The binder covered a mostly helical surface of the target, a putative DNA repair protein from a viral metagenome. Aromatic and aliphatic side chains made up much of this surface, with charged residues around them.

Target sequence: MRIQKKEENVKIFWRDLVSGKFARMVGESSEGENLHSSADAYNMLKPITMGHPDIEKMYGIYLDRKNKIIGFSVLASGTLSASAVYPREVIKECLSKQAAAIILAHNHPSQDTTPSLEDQRLTRDLTMSLRLVGIDLLDHIIIGNGYFSFADDGRIKSFLADYDSIFTHWRQ

Starting design, a 67-residue minibinder: MILSEEDFEKLEAVIQHILKSFGFSALGKFFDALEESDDPMEIIDELATMYENGDTEGMNEYIEKLI

None of these binders was made or tested, and all structures and binding effects are predictions. Each step was compared with the parent sequence, the best design up to that point.

Following the first substitution, Leu11 to Phe, predicted binding was greatly reduced. Leu11, in the binder's first helix, lay against target Phe22 and Met25. The ring kept both and reached target Phe13, but binder Leu3 lost Phe13 and binder Leu34 lost target Trp14, suggesting that the extra bulk displaced its neighbors.

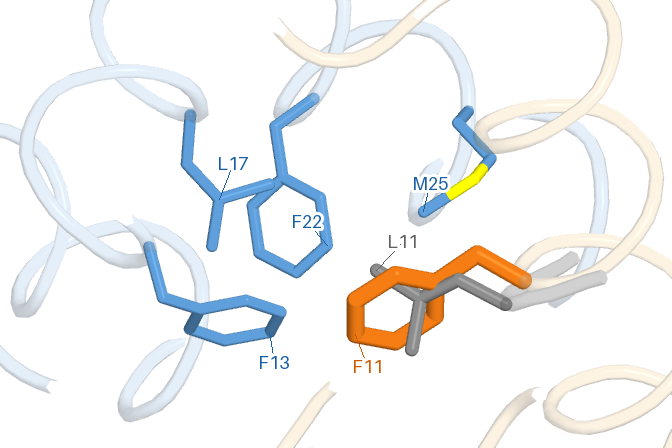
Leu11 to Phe, with the old side chain gray, the new one orange, and target Phe13, Leu17, Phe22 and Met25 blue. The close-ups each come from a single predicted structure, whose polar contacts are dashed; the text counts only contacts that most of the models share.

My guess from the prediction is that Gly28 to Trp with Met41 to Tyr greatly weakened binding. Gly28, in the second helix, had grazed target Asn43 and Lys46, and Met41, in the third, had grazed target Phe13. The variant could not be placed reliably on the target, so neither substitution could be blamed individually.

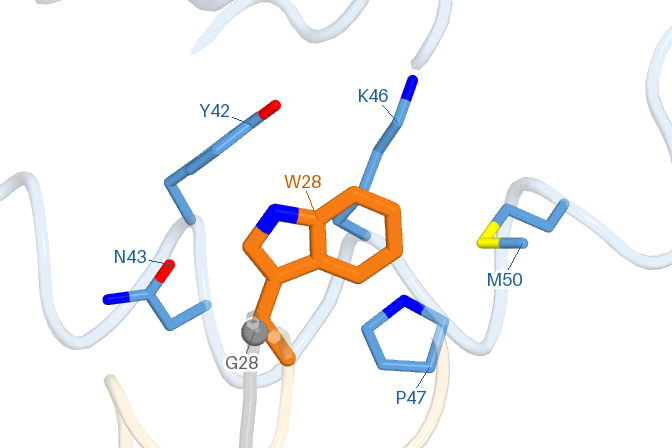
Gly28 to Trp, with target Tyr42, Asn43, Lys46, Pro47 and Met50.

The Asp38 to Val variant was predicted to bind about equally well. This loop position gave up a salt bridge to target Lys6 for a faint contact with target Val10. The ion pair apparently added little, and the parent sequence was kept.

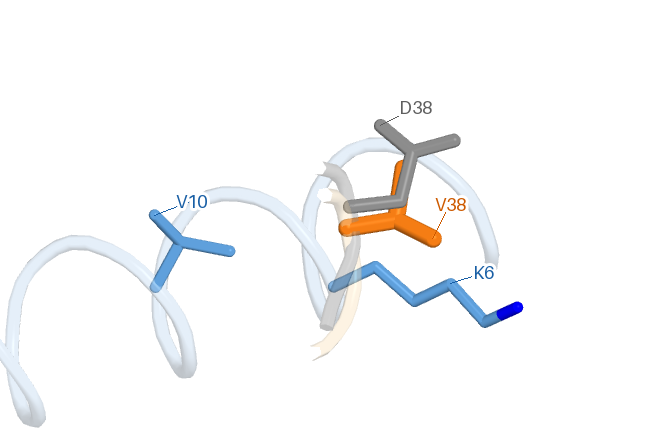
Asp38 to Val, with target Lys6 and Val10.

Following Phe8 to Asp, modelled binding was reduced. The ring, in the first helix, had covered target Leu17 and Lys21. Aspartate paired with Lys21 and met target Met25 but left Leu17, while binder Leu3 lost its hold on target Phe13 and Asp16. A salt bridge seemed a poor replacement for nonpolar cover.

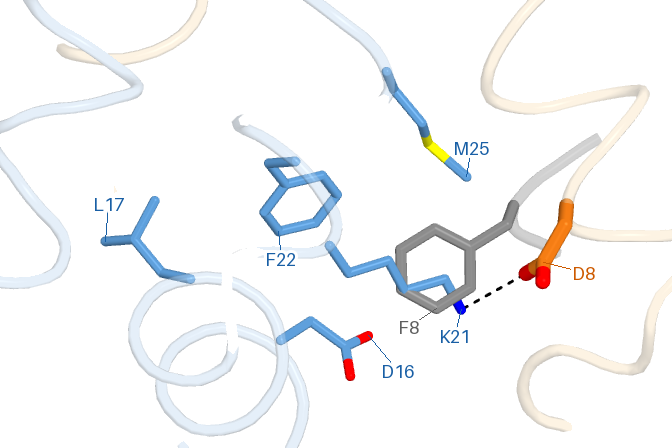
Phe8 to Asp, with target Asp16, Leu17, Lys21, Phe22 and Met25.

I expect that Leu34 to Phe greatly weakened binding. Leu34, in the second helix, rested on target Trp14, and phenylalanine kept that contact while adding target Phe13. The contacts alone did not explain the loss.

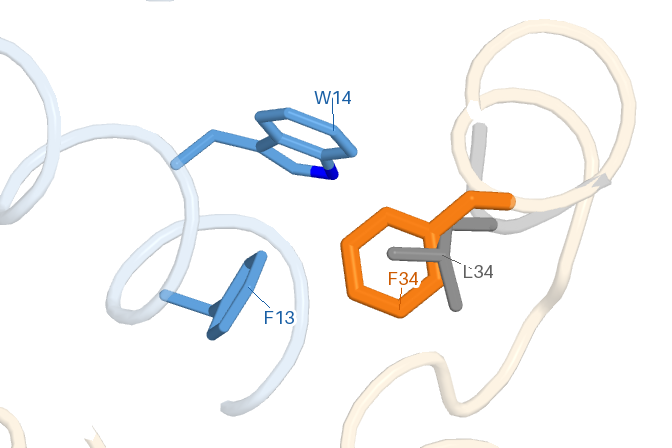
Leu34 to Phe, with target Phe13 and Trp14.

The variant combining Gly28 to Ala and Phe31 to Tyr bound much worse in the prediction. Alanine settled against target Asn43. Binder Phe31 had sat among target Trp14, Phe22, Pro47 and Met50, but tyrosine retained only Phe22 and Pro47. A hydroxyl may have suited this nonpolar pocket poorly, although the alanine could also have been responsible.

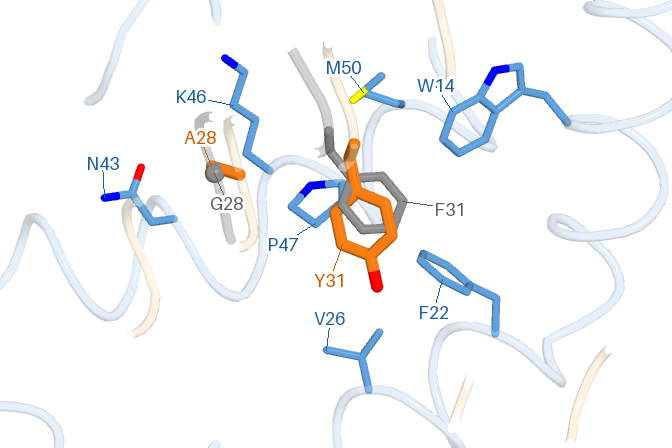
Phe31 to Tyr and Gly28 to Ala, with target Trp14, Phe22, Asn43, Pro47 and Met50.

Following Leu34 to Lys, computed binding was sharply reduced. Like phenylalanine, lysine reached target Phe13 as well as Trp14, but binder Phe31 lost target Met50 and binder Ile44 lost Phe13. With both a ring and a long charged chain faring badly, the site appeared to prefer leucine's compact, nonpolar shape.

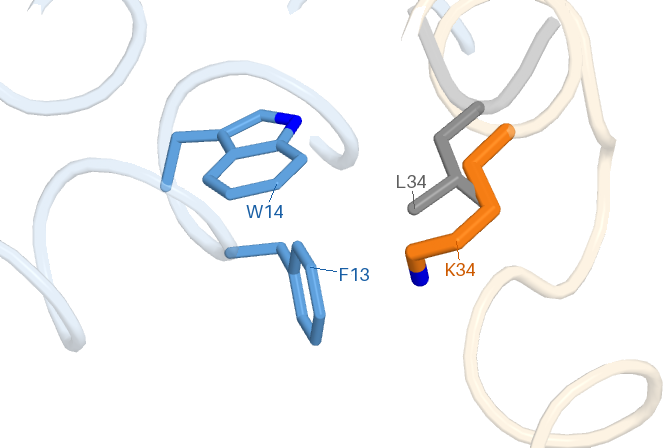
Leu34 to Lys, with target Phe13 and Trp14.

My reading of the prediction is that Gln16 to Phe weakened binding. Glutamine, in the first helix, had lain against target Ser29, which the ring only skimmed. A flexible polar side chain probably suited that small polar residue better.

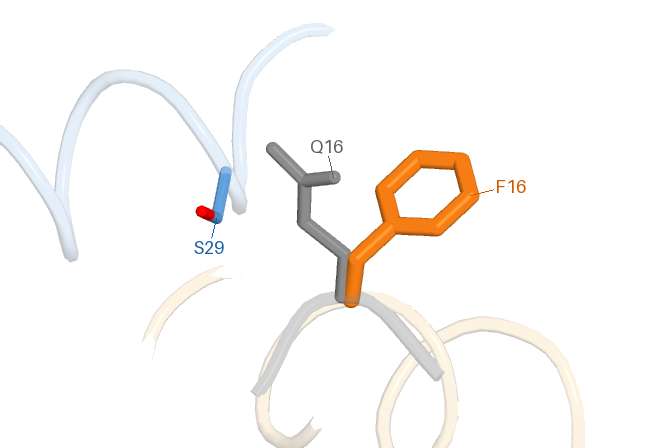
Gln16 to Phe, with target Ser29.

The variant with Ile2 to Leu and Phe24 to Leu was predicted to bind worse. Binder position 2, near the N-terminus, touched the target only lightly either way. In the second helix, Leu24 kept target Glu33, Leu35, Asp40 and Met44 but lost Ser30 and Ile69. Despite a new backbone hydrogen bond between binder Gly28 and target Asn43, an underfilled pocket seemed the likelier cause, though it was not isolated.

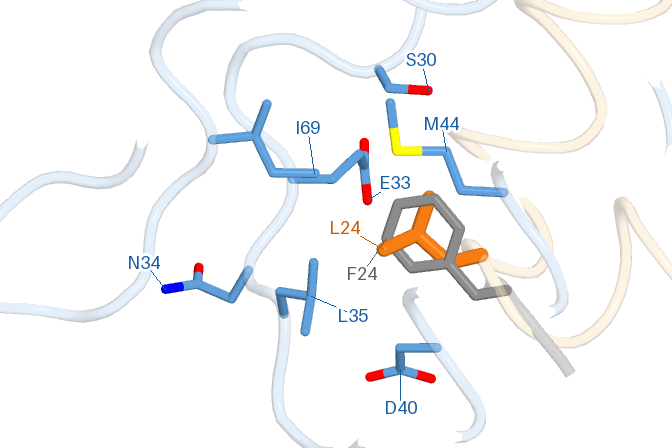
Phe24 to Leu, with target Ser30, Glu33, Leu35, Asp40, Met44 and Ile69.

Following Phe8 to Ile with Gln16 to Tyr, predicted binding was greatly reduced. Isoleucine left target Leu17 and Lys21 and only brushed Met25, while tyrosine made scant contact with target Ser29. Binder Phe24 also lost target Ile69. Both positions had been sensitive on their own, so both may have contributed.

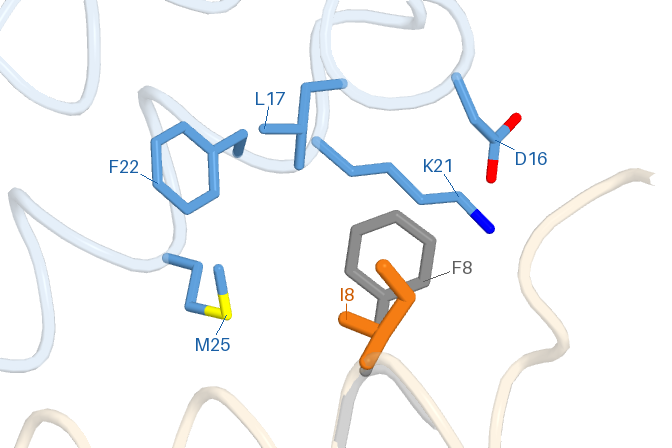
Phe8 to Ile, with target Asp16, Leu17, Lys21, Phe22 and Met25.

My guess from the model is that Glu35 to Tyr strengthened binding. Glutamate, in the second helix, had lain on target Met50, whereas tyrosine met target Trp14. An aromatic ring plausibly suited this nonpolar patch better than a carboxylate. This variant became the parent sequence.

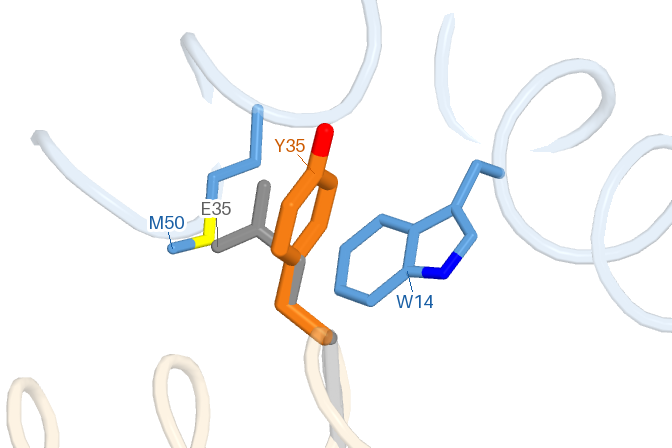
Glu35 to Tyr, with target Trp14 and Met50.

The variant with Ile2 to Phe and Glu12 to Ile probably bound worse, according to the prediction. Phe2 added target Arg15 to an existing contact with Asp16. Ile12, in the first helix, stayed on target Met25 and removed a negative charge near target Glu28. However, binder Leu11 lost Met25 and binder Ile44 lost target Phe13, which may have outweighed any relief from repulsion.

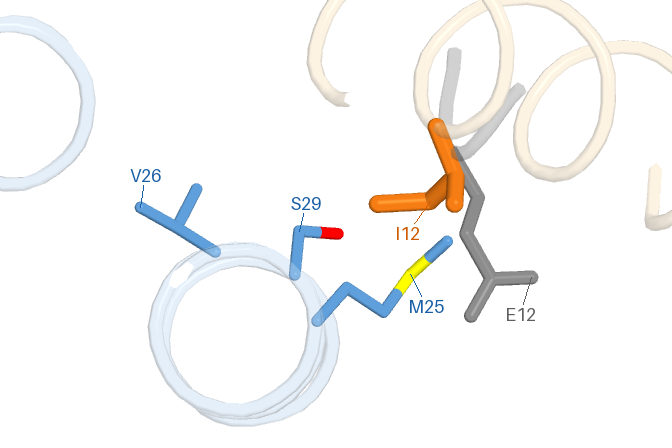
Glu12 to Ile, with target Met25, Val26 and Ser29.

Following Met1 to Ser with Leu27 to His, computed binding was enhanced. Serine traded methionine's contact with target Ile12 for a hydrogen bond to target Asp16. In the second helix, histidine kept leucine's contact with target Pro47, added Met44 and hydrogen-bonded to the backbone of target Asn43. Binder Ile2 gained target Asn9 and Phe13, and binder Leu11 gained target Leu17, although binder Phe31 lost target Met50. Either new hydrogen bond could have helped, and both substitutions entered the parent sequence.

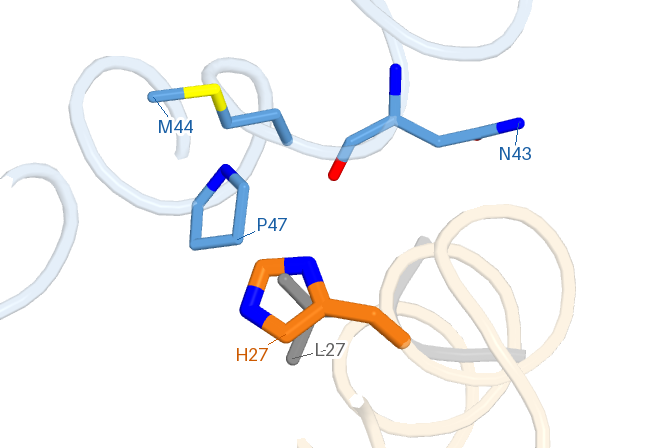
Leu27 to His, with target Asn43, Met44 and Pro47.

I expect that Phe31 to Tyr with Ser37 to Leu greatly weakened binding. Tyrosine kept target Trp14, Phe22 and Pro47, and loop position 37 stayed at the fringe of target Val10. The recent gains at binder Ile2 and Leu11 disappeared. Tyr31 had now featured in two large predicted losses, making it suspect, though it was never tried alone.

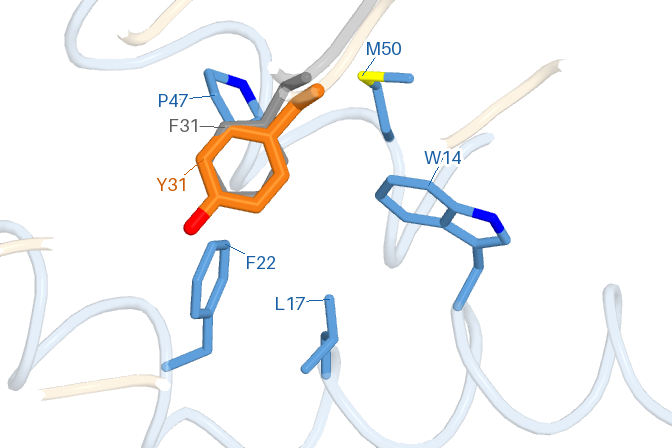
Phe31 to Tyr, with target Trp14, Leu17, Phe22, Pro47 and Met50.

The variant with Glu12 to Arg and His27 to Phe was predicted to bind worse. Arginine stayed on target Met25 without forming a salt bridge to Glu28. Phenylalanine kept target Met44 and Pro47 and added Val26, but could not hydrogen-bond to Asn43. Binder Tyr35 also lost a hydrogen bond to target His52 seen in the parent sequence. These polar losses may have mattered, but the two substitutions could not be separated.

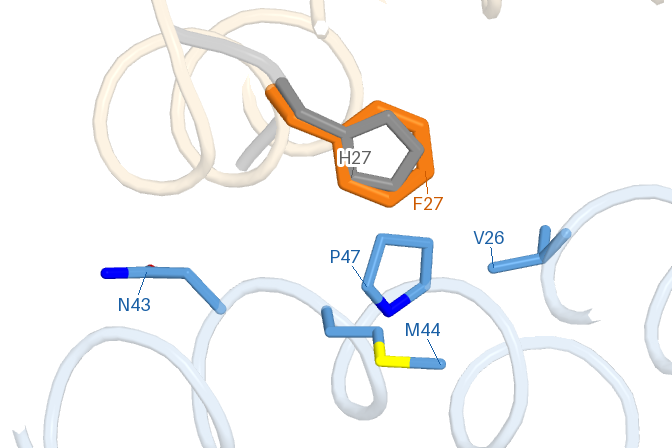
His27 to Phe, with target Val26, Asn43, Met44 and Pro47.

Following Tyr35 to Ile, modelled binding was reduced. In the parent sequence, tyrosine spanned target Trp14 and Met50 and hydrogen-bonded to His52. Isoleucine reached only Trp14, which binder Leu34 then lost. Nonpolar character alone seemed insufficient without tyrosine's reach or hydroxyl.

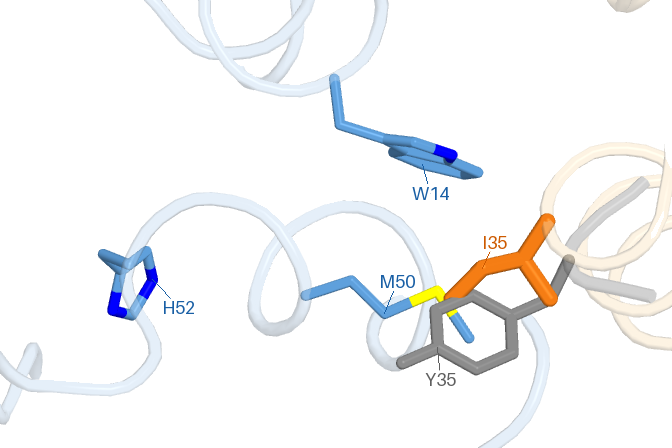
Tyr35 to Ile, with target Trp14, Met50 and His52.

The best design carried Met1 to Ser, Leu27 to His and Glu35 to Tyr. It was predicted to bind far better than the starting design, with a confidently modelled interface.

Final sequence: SILSEEDFEKLEAVIQHILKSFGFSAHGKFFDALYESDDPMEIIDELATMYENGDTEGMNEYIEKLI

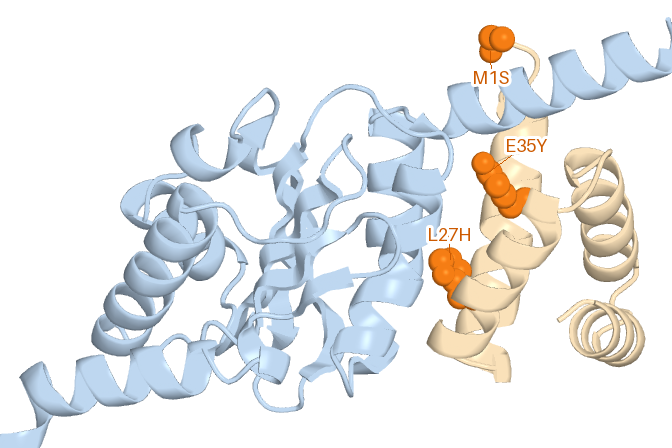
The final complex, with the target pale blue, the binder pale orange and the side chains that differ from the start as orange spheres.

The predictions favored a closely fitted nonpolar core. On the binder, that meant phenylalanine at 8 over target Leu17 and Lys21, leucine at 11 against target Phe22 and Met25, and leucine at 34 on target Trp14. Phenylalanine also looked preferable at 24, reaching target Ile69, and at 31, among target Trp14, Phe22 and Pro47, though that evidence came from paired substitutions.

Around the core, the predictions favored side chains able to hydrogen-bond: tyrosine at 35 by target Trp14, Met50 and His52, glutamine at 16 by target Ser29, and, as a pair, serine at 1 and histidine at 27, bonding to target Asp16 and Asn43. They argued against rings at binder positions 11, 16 and 34, charge at 8 and 34, and probably a hydroxyl at 31. The salt bridge to target Lys6 appeared dispensable, and neither variant that removed the like charge near target Glu28 improved predicted binding.